# Replacements in a minibinder against an Asp23/Gls24 family protein

The target is an Asp23/Gls24 family envelope stress response protein from Natrialbaceae, or possibly one domain of it.

Target sequence: MSERDTVIERIAAATLRVDVPLERGGELAVAAQEALESLAIVRYADVRELGAVDAGDDGLAVTIDCRLTLHGDDATAAEATGRQALREADRVLGIDRFETVDGPYRIERW

Starting binder, 71 residues: NKNLTPAQRRRKRLFKKLVKASKKMEKEEGKTERFKSVVLEIMKRKGIKPAKITPDQYLDIAEEAIDIVQQ

Structure prediction before any mutation:
């Protein structure tokens, strides 16, 4: 990277319903973490608790409590922008709770 | 169902059973909540931590819980 980037970091506590494909092996919590970390705004997802698991159309719908490390520019620094990105994500089936618990911070990312 | 492994076929079979049972339980007062409670109890009995559960483990537990709740 030829130039340094800066981002706005927020930590959000969330309760989410996440779609885990039936064919995926391994731990449900890891699958949910990977699905969340595939989103551009989510740098890190810390799955704190695995709650209910339900049947979806083609896979398991897993409810998780988590902490999300969110990165964005000034336009995406607001909590509403993070929540909206989750609403639009294919693997996120629902949001029961989403609140900023730390930040915003201005940080440099290499 | 081409080229599915034995494990994948078993997962699909158990998943279909879970879907059918879930629809039935939703029609009966309190059964879905009892199912969820029974799942947690079986996880505890088997020493399976929620953070470590796999789809196969969950589906096996769900099948057992369905049998308990639907009697």
């Amino acid at each position: 990277m030829s130039e340094r980037d800066t981002v706005i970091e927020r930590i959000a506590a969330a309760t989410l319903r996440v779609d885990v494909p039936l064919e995926r092996g391994g731990e449900l919590a890891v699958a949910a973490q990977e699905a969340l970390e595939s989103l551009a705004i989510v740098r890190y997802a810390d799955v704190r608790e695995l709650g209910a698991v339900d049947a979806g159309d083609d896979g398991l719908a897993v409810t998780i409590d988590c902490r999300l490390t969110l990165h964005g520019d000034d336009a995406t620094a607001a909590e509403a922008t993070g929540r909206q990105a989750l609403r639009e994500a294919d693997r996120v089936l629902g949001i029961d709770r989403f609140e900023t618990v730390d930040g915003p911070y201005r940080i440099e990312r290499w | 169902n081409k080229n599915l492994t034995p494990a994948q076929r078993r997962r699909k079979r158990l998943f279909k059973k879970l879907v059918k049972a879930s629809k039935k339980m939703e029609k009966e007062e309190g059964k879905t909540e009892r199912f969820k409670s029974v799942v947690l109890e079986i996880m505890k009995r088997k020493g399976i931590k929620p953070a470590k559960i796999t789809p196969d483990q969950y589906l096996d537990i769900a099948e057992e819980a369905i049998d308990i709740v639907q009697q």

The site spans two target stretches, roughly Val20 to Ala31 and Arg48 to Leu60, which offer hydrophobic side chains, acidic residues and glycine-rich loops. The binder meets them with helix 1, helix 3 and the loop leading into helix 3. All structures and outcomes here are computed predictions, untested by experiment.

Every replacement is in the binder. Each mutant is compared with the parent sequence, meaning the best design so far.

## Threonine in place of Tyr58

From what the model says, Thr58 likely diminishes binding. Tyr58, in helix 3, rests against target Val53 and Leu60 and hydrogen-bonds to the Val53 backbone. The mutant cannot be placed reliably, but threonine may be too short to cover this patch.

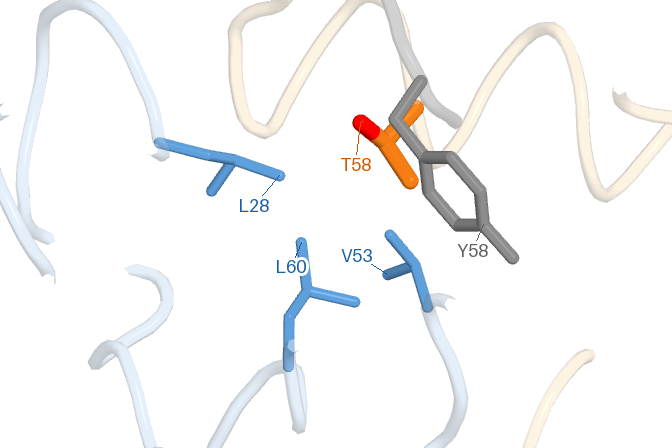
Threonine (orange) in place of Tyr58 (gray), with target Leu28, Val53 and Leu60 (blue). Each close-up shows one of several predicted models, with close polar atoms joined by dashes; a bond that most other predictions lack is treated as absent in the text.

## Tyrosine in place of both Arg11 and Lys52

Should both tyrosines be adopted, the target is expected to be held more weakly. In the parent sequence, Arg11 hydrogen-bonds to the backbone of target Leu22, and Lys52 forms a salt bridge with target Glu27. The mutant's placement is uncertain, and either replacement could be responsible.

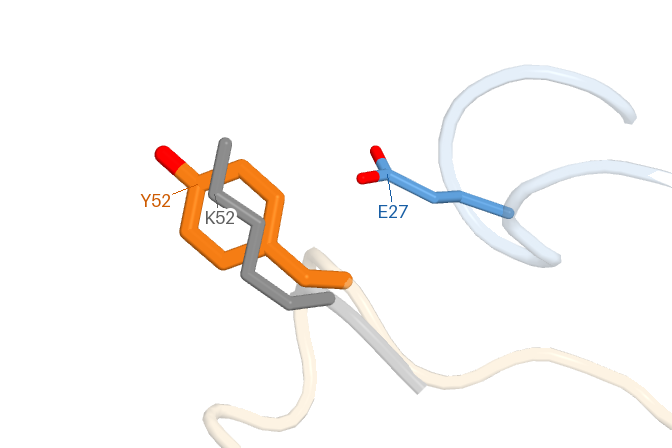
Tyrosine in place of Lys52, with target Glu27.

## Valine in place of Pro50

Once Val50 is in the sequence, predicted affinity is about unchanged. Both small nonpolar residues lean from the binder's loop onto target Leu50, so the proline ring seems dispensable.

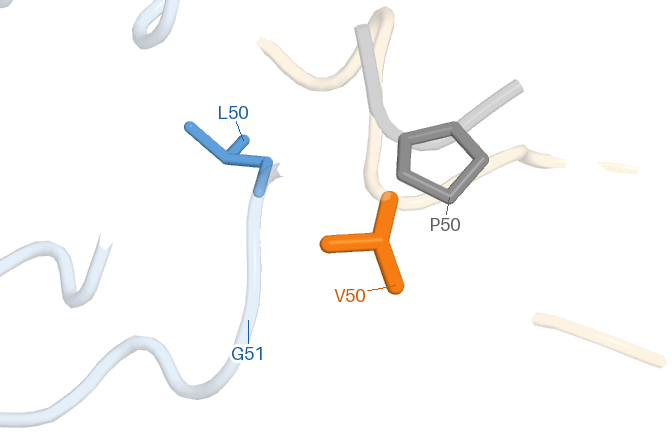
Valine in place of Pro50, with target Leu50 and Gly51.

## Lysine in place of Thr54, methionine in place of Tyr58

The model suggests that Lys54 with Met58 has little effect on binding. Position 54 shifts from target Gly26 to Glu27, which binder Lys52 releases. Methionine loses tyrosine's hydrogen bond but covers target Leu28, Val53 and Leu60. Hydrophobic bulk may suffice here, although new contacts, including a salt bridge from binder Lys36 to target Asp54, could be compensating.

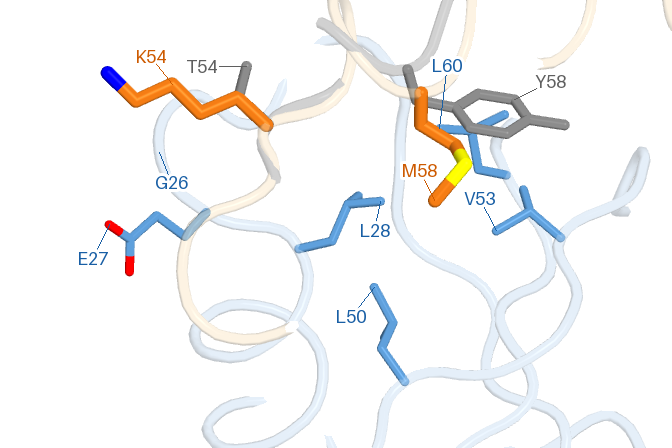
Methionine in place of Tyr58 and lysine in place of Thr54, with target Glu27, Val53 and Leu60.

## Arginine in place of Leu18, lysine in place of Ile53

Should Arg18 and Lys53 be adopted, the predicted hold is far weaker. Leu18 touches target Ala55, while Ile53 lies against target Leu28 and pairs with its backbone. No dependable arrangement emerges for the mutant; charge is plausibly unwelcome at one or both nonpolar contacts.

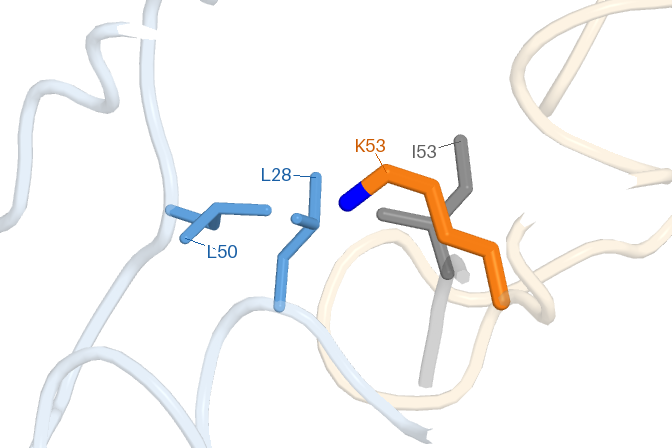
Lysine in place of Ile53, overlaid on the parent's pose, with target Leu28 and Leu50.

## Aspartate in place of Leu59

With Asp59 in the sequence, computed affinity is far lower. Leu59 only grazes target Leu22 and Leu60, and the mutant has no trustworthy placement, so contacts explain little. A charge here might destabilize helix 3.

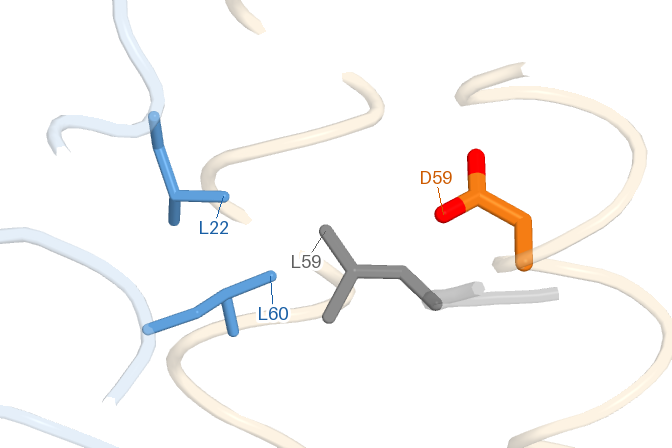
Aspartate in place of Leu59, with target Leu22 and Leu60.

## Lysine in place of Pro50, asparagine in place of Ala51

According to the model, Lys50 with Asn51 likely enhances binding. Lysine keeps the contact with target Leu50 and adds Gly51. Where alanine hardly reaches the target, asparagine hydrogen-bonds to its Leu50 backbone. Either gain may outweigh the lost packing of binder Lys52 against target Glu27. This mutant becomes the parent sequence.

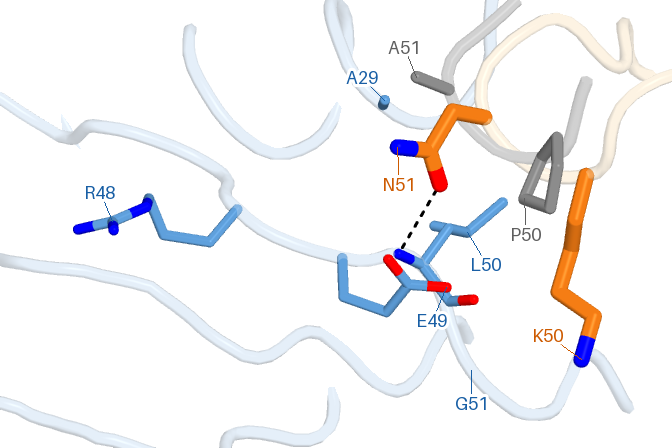
Asparagine in place of Ala51 and lysine in place of Pro50, with target Arg48 through Gly51.

## Valine in place of Phe15, leucine in place of Lys50

Should Val15 and Leu50 be adopted, the target is predicted to be held more weakly. Phe15 spans target Leu22, Ala55, Asp58 and Gly59, whereas valine reaches only Gly59. Leucine preserves lysine's contacts, making the missing ring the likelier cause, though this is not isolated.

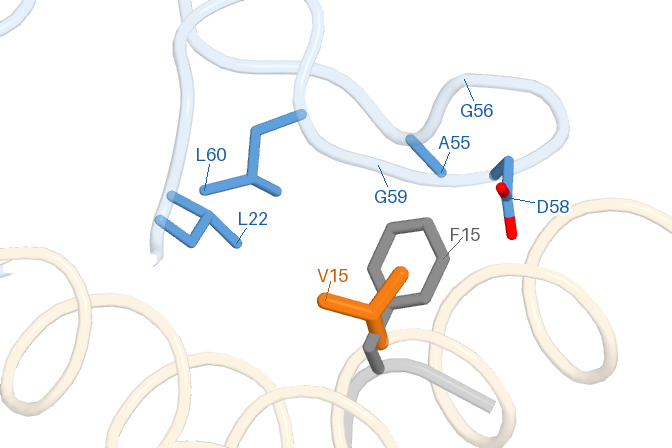
Valine in place of Phe15, with target Leu22, Ala55, Asp58 and Gly59.

## Histidine in place of Phe15, glutamine in place of Lys52

Once His15 and Gln52 are present, modelled affinity stays about level. Histidine loses target Ala55 but retains the other contacts and hydrogen-bonds to the backbones of target Gly56 and Gly59. Glutamine engages target Glu27 more than lysine does. A polar ring appears acceptable at position 15.

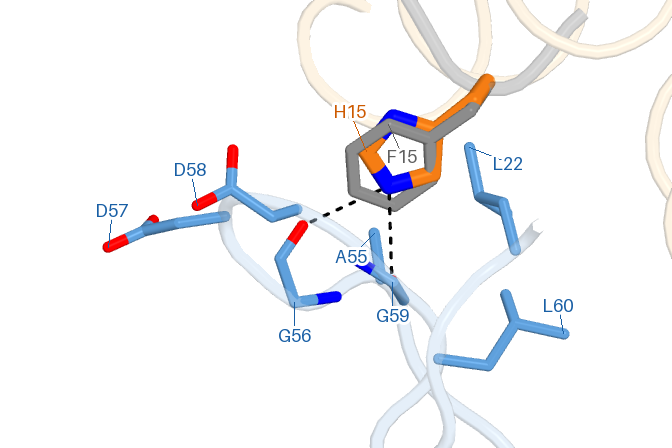
Histidine in place of Phe15, with target Leu22, Gly56 and Gly59.

## Tyrosine in place of both Asn51 and Ile53

From what the model says, these tyrosines likely diminish binding. Tyr51 trades the hydrogen bond to target Leu50 for bonds to Arg48 and Glu49. Tyr53 keeps the backbone pairing with target Leu28 and reaches target Leu50, which binder Lys50 leaves. These contacts do not explain the decline; the rings might strain the loop.

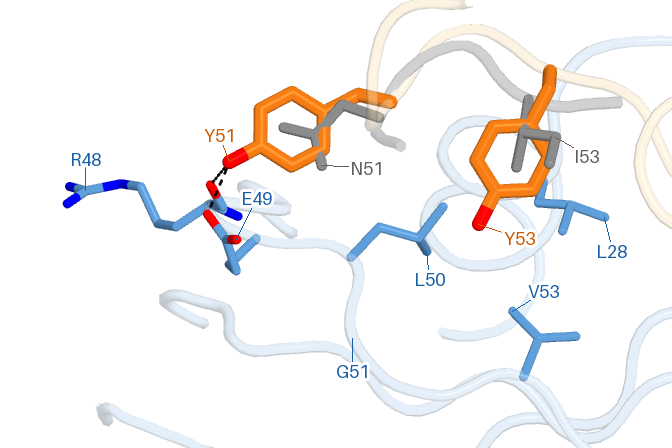
Tyrosines in place of Asn51 and Ile53, with target Leu28, Arg48, Glu49 and Leu50.

## Phenylalanine in place of both Leu18 and Tyr58

Should both phenylalanines be adopted, a tighter hold is expected. Phe18 extends leucine's contact with target Ala55 to Asp54 and Leu60. Phe58 stays against target Val53 and Leu60 without tyrosine's hydrogen bond, and binder Lys36 gains a salt bridge to target Asp54. Broader nonpolar coverage may explain the pair's benefit. Both enter the parent sequence.

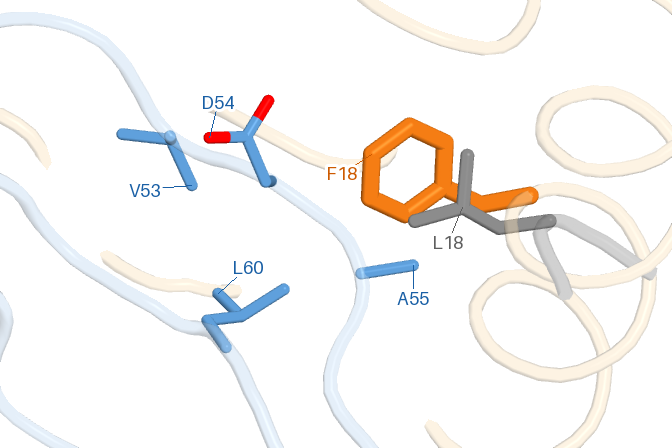
Phenylalanine in place of Leu18, with target Asp54, Ala55 and Leu60.

## Arginine in place of Lys52

Once Arg52 is in the sequence, predicted affinity is essentially unchanged. Arginine keeps lysine's contact with target Glu27 and adds a salt bridge, whose value may be offset by the cost of shedding water.

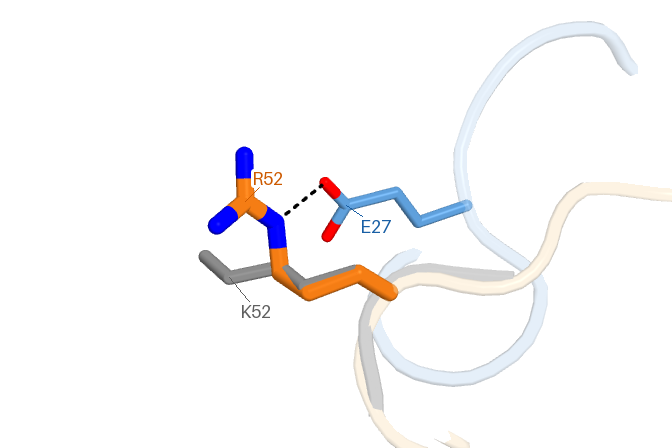
Arginine in place of Lys52, with target Glu27.

## Arginine in place of Phe18, asparagine in place of Lys52

The model indicates that Arg18 with Asn52 greatly diminishes binding. Arginine gives up the ring's packing against target Asp54, Ala55 and Leu60, and merely takes over the Asp54 salt bridge from binder Lys36. Asparagine scarcely reaches target Glu27. Since position 52 tolerates other residues, arginine is the likelier cause.

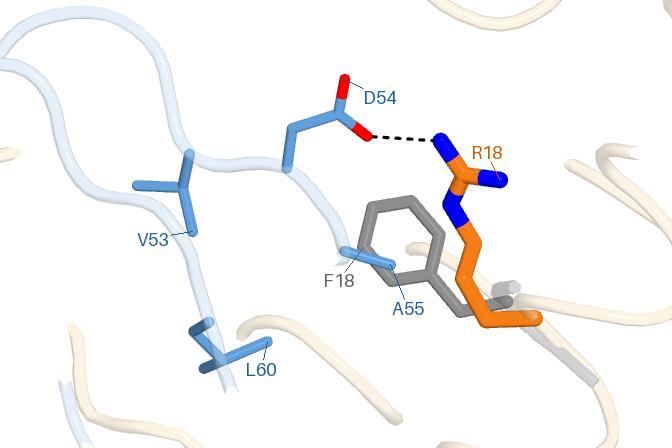
Arginine in place of Phe18, with target Asp54, Ala55 and Leu60.

## Isoleucine in place of Phe15, phenylalanine in place of Leu59

Should Ile15 and Phe59 be adopted, the modelled hold is much weaker. Isoleucine keeps target Leu22 and Gly59 but loses Asp58 and Leu60. Phe59 presses on target Leu22 and Leu60, which leucine only brushes. Lost coverage at 15, crowding at 59, or both could be responsible.

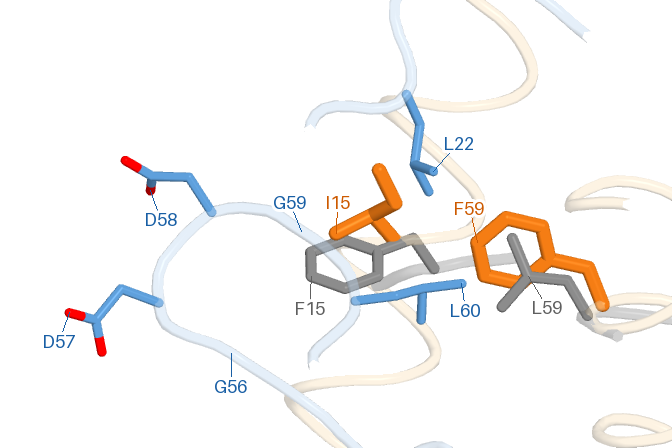
Isoleucine in place of Phe15 and phenylalanine in place of Leu59, with target Leu22, Gly59 and Leu60.

## Tyrosine in place of Lys52

With Tyr52 in the sequence, expected affinity is about the same. Tyrosine lies against target Glu27, as lysine does. This points to the loss of Arg11 as the trouble in the earlier Tyr11 and Tyr52 mutant, although the parent sequence differs.

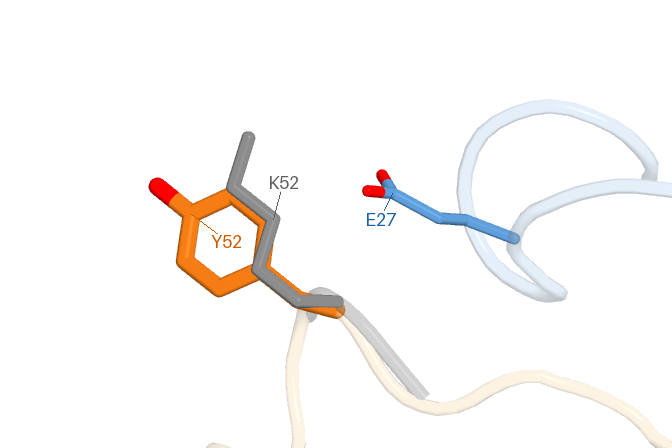
Tyrosine in place of Lys52, with target Glu27.

## Isoleucine in place of Pro55

By the model's account, Ile55 likely enhances binding. Proline, at the start of helix 3, touches target Leu28. Isoleucine adds target Val20 and Gly25, and its backbone hydrogen-bonds to those of target Gly25 and Gly26. The amide hydrogen that proline lacks plausibly helps this pairing. Binder Gln8 and Arg11 also gain bonds to the backbone of target Glu23. Ile55 joins the parent sequence.

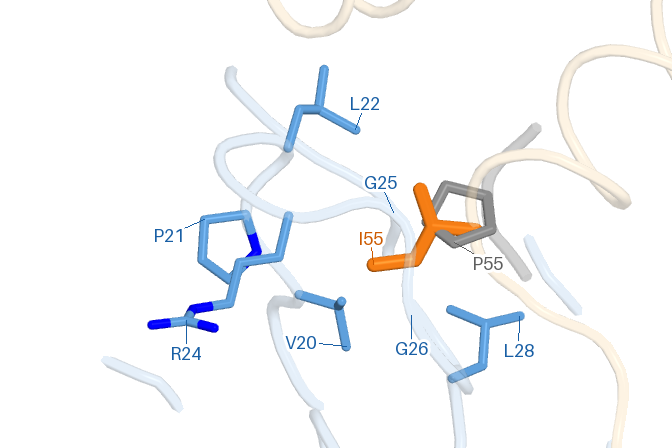
Isoleucine in place of Pro55, with target Val20, Gly25, Gly26 and Leu28.

## Alanine in place of Asp56

Should Ala56 be adopted, the target is predicted to be held more weakly. Asp56 touches target Gly25 and pairs with its backbone, while alanine makes no lasting contact. Binder Gln8 and Arg11 also lose contacts with that target loop. Alanine has the same backbone groups, so aspartate may act indirectly, by steadying the start of helix 3.

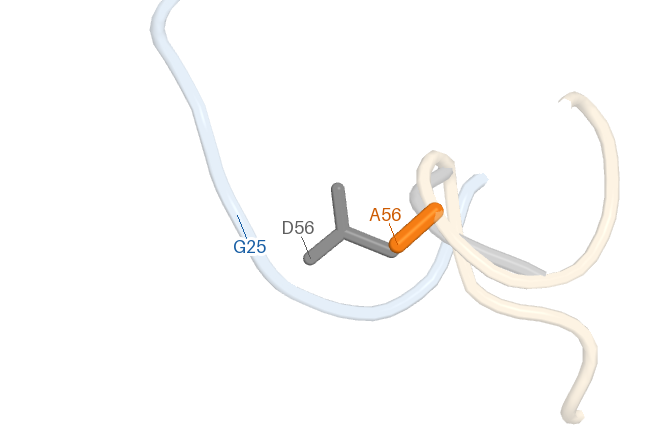
Alanine in place of Asp56, with target Gly25.

## Valine in place of Arg11, glutamine in place of Ile53

Once Val11 and Gln53 are present, computed affinity is lower. Arg11 hydrogen-bonds to the backbones of target Leu22 and Glu23 and lies along Arg24 and Gly25; valine only touches Leu22. Glutamine preserves the backbone pairing with target Leu28, so losing arginine probably matters more.

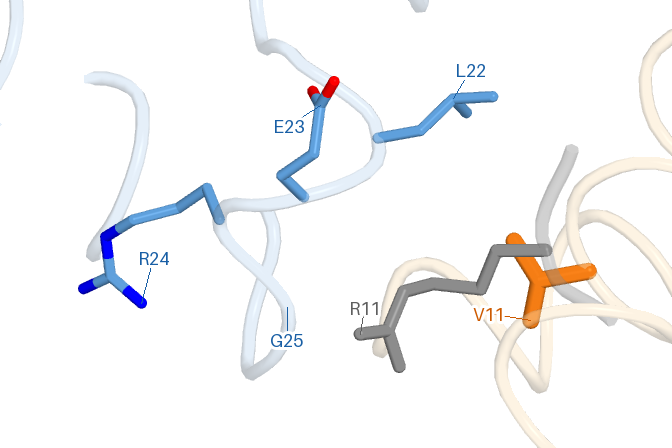
Valine in place of Arg11, with target Leu22 through Gly25.

## The resulting design and the target's preferences

The best design is the Ile55 mutant, which also carries Phe18, Lys50, Asn51 and Phe58. Its predicted binding is far better than the starting binder's, and its interface is modelled with confidence.

Final sequence: NKNLTPAQRRRKRLFKKFVKASKKMEKEEGKTERFKSVVLEIMKRKGIKKNKITIDQFLDIAEEAIDIVQQ

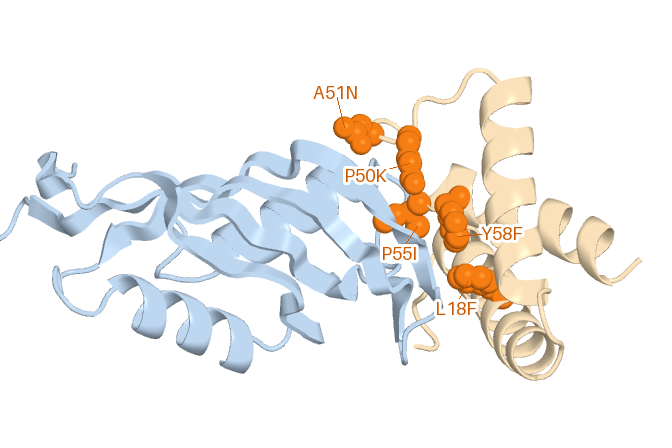
The final complex, with the target pale blue, the binder pale orange and side chains that differ from the start as orange spheres.

The predictions favor binder rings at 15 and 18 over the target surface around Ala55 and Leu60, and a large hydrophobic residue at 58 against target Val53, with no need for a hydroxyl.

They also favor hydrogen bonds to the target's backbone. Binder Gln8, Arg11, Ile55 and Asp56 engage the target loop from Leu22 to Gly26, binder Asn51 reaches target Arg48 and Leu50, and the binder backbone at 53 pairs with target Leu28. Binder Lys36 bridges to target Asp54, but a salt bridge from the tolerant position 52 brings no evident gain.

Single replacements argue against proline at binder position 55, alanine at 56, threonine at 58 and especially aspartate at 59. Less certainly, because the evidence comes from pairs, the predictions disfavor losing Arg11, valine or isoleucine at 15, arginine at 18, and tyrosines at 51 and 53 together.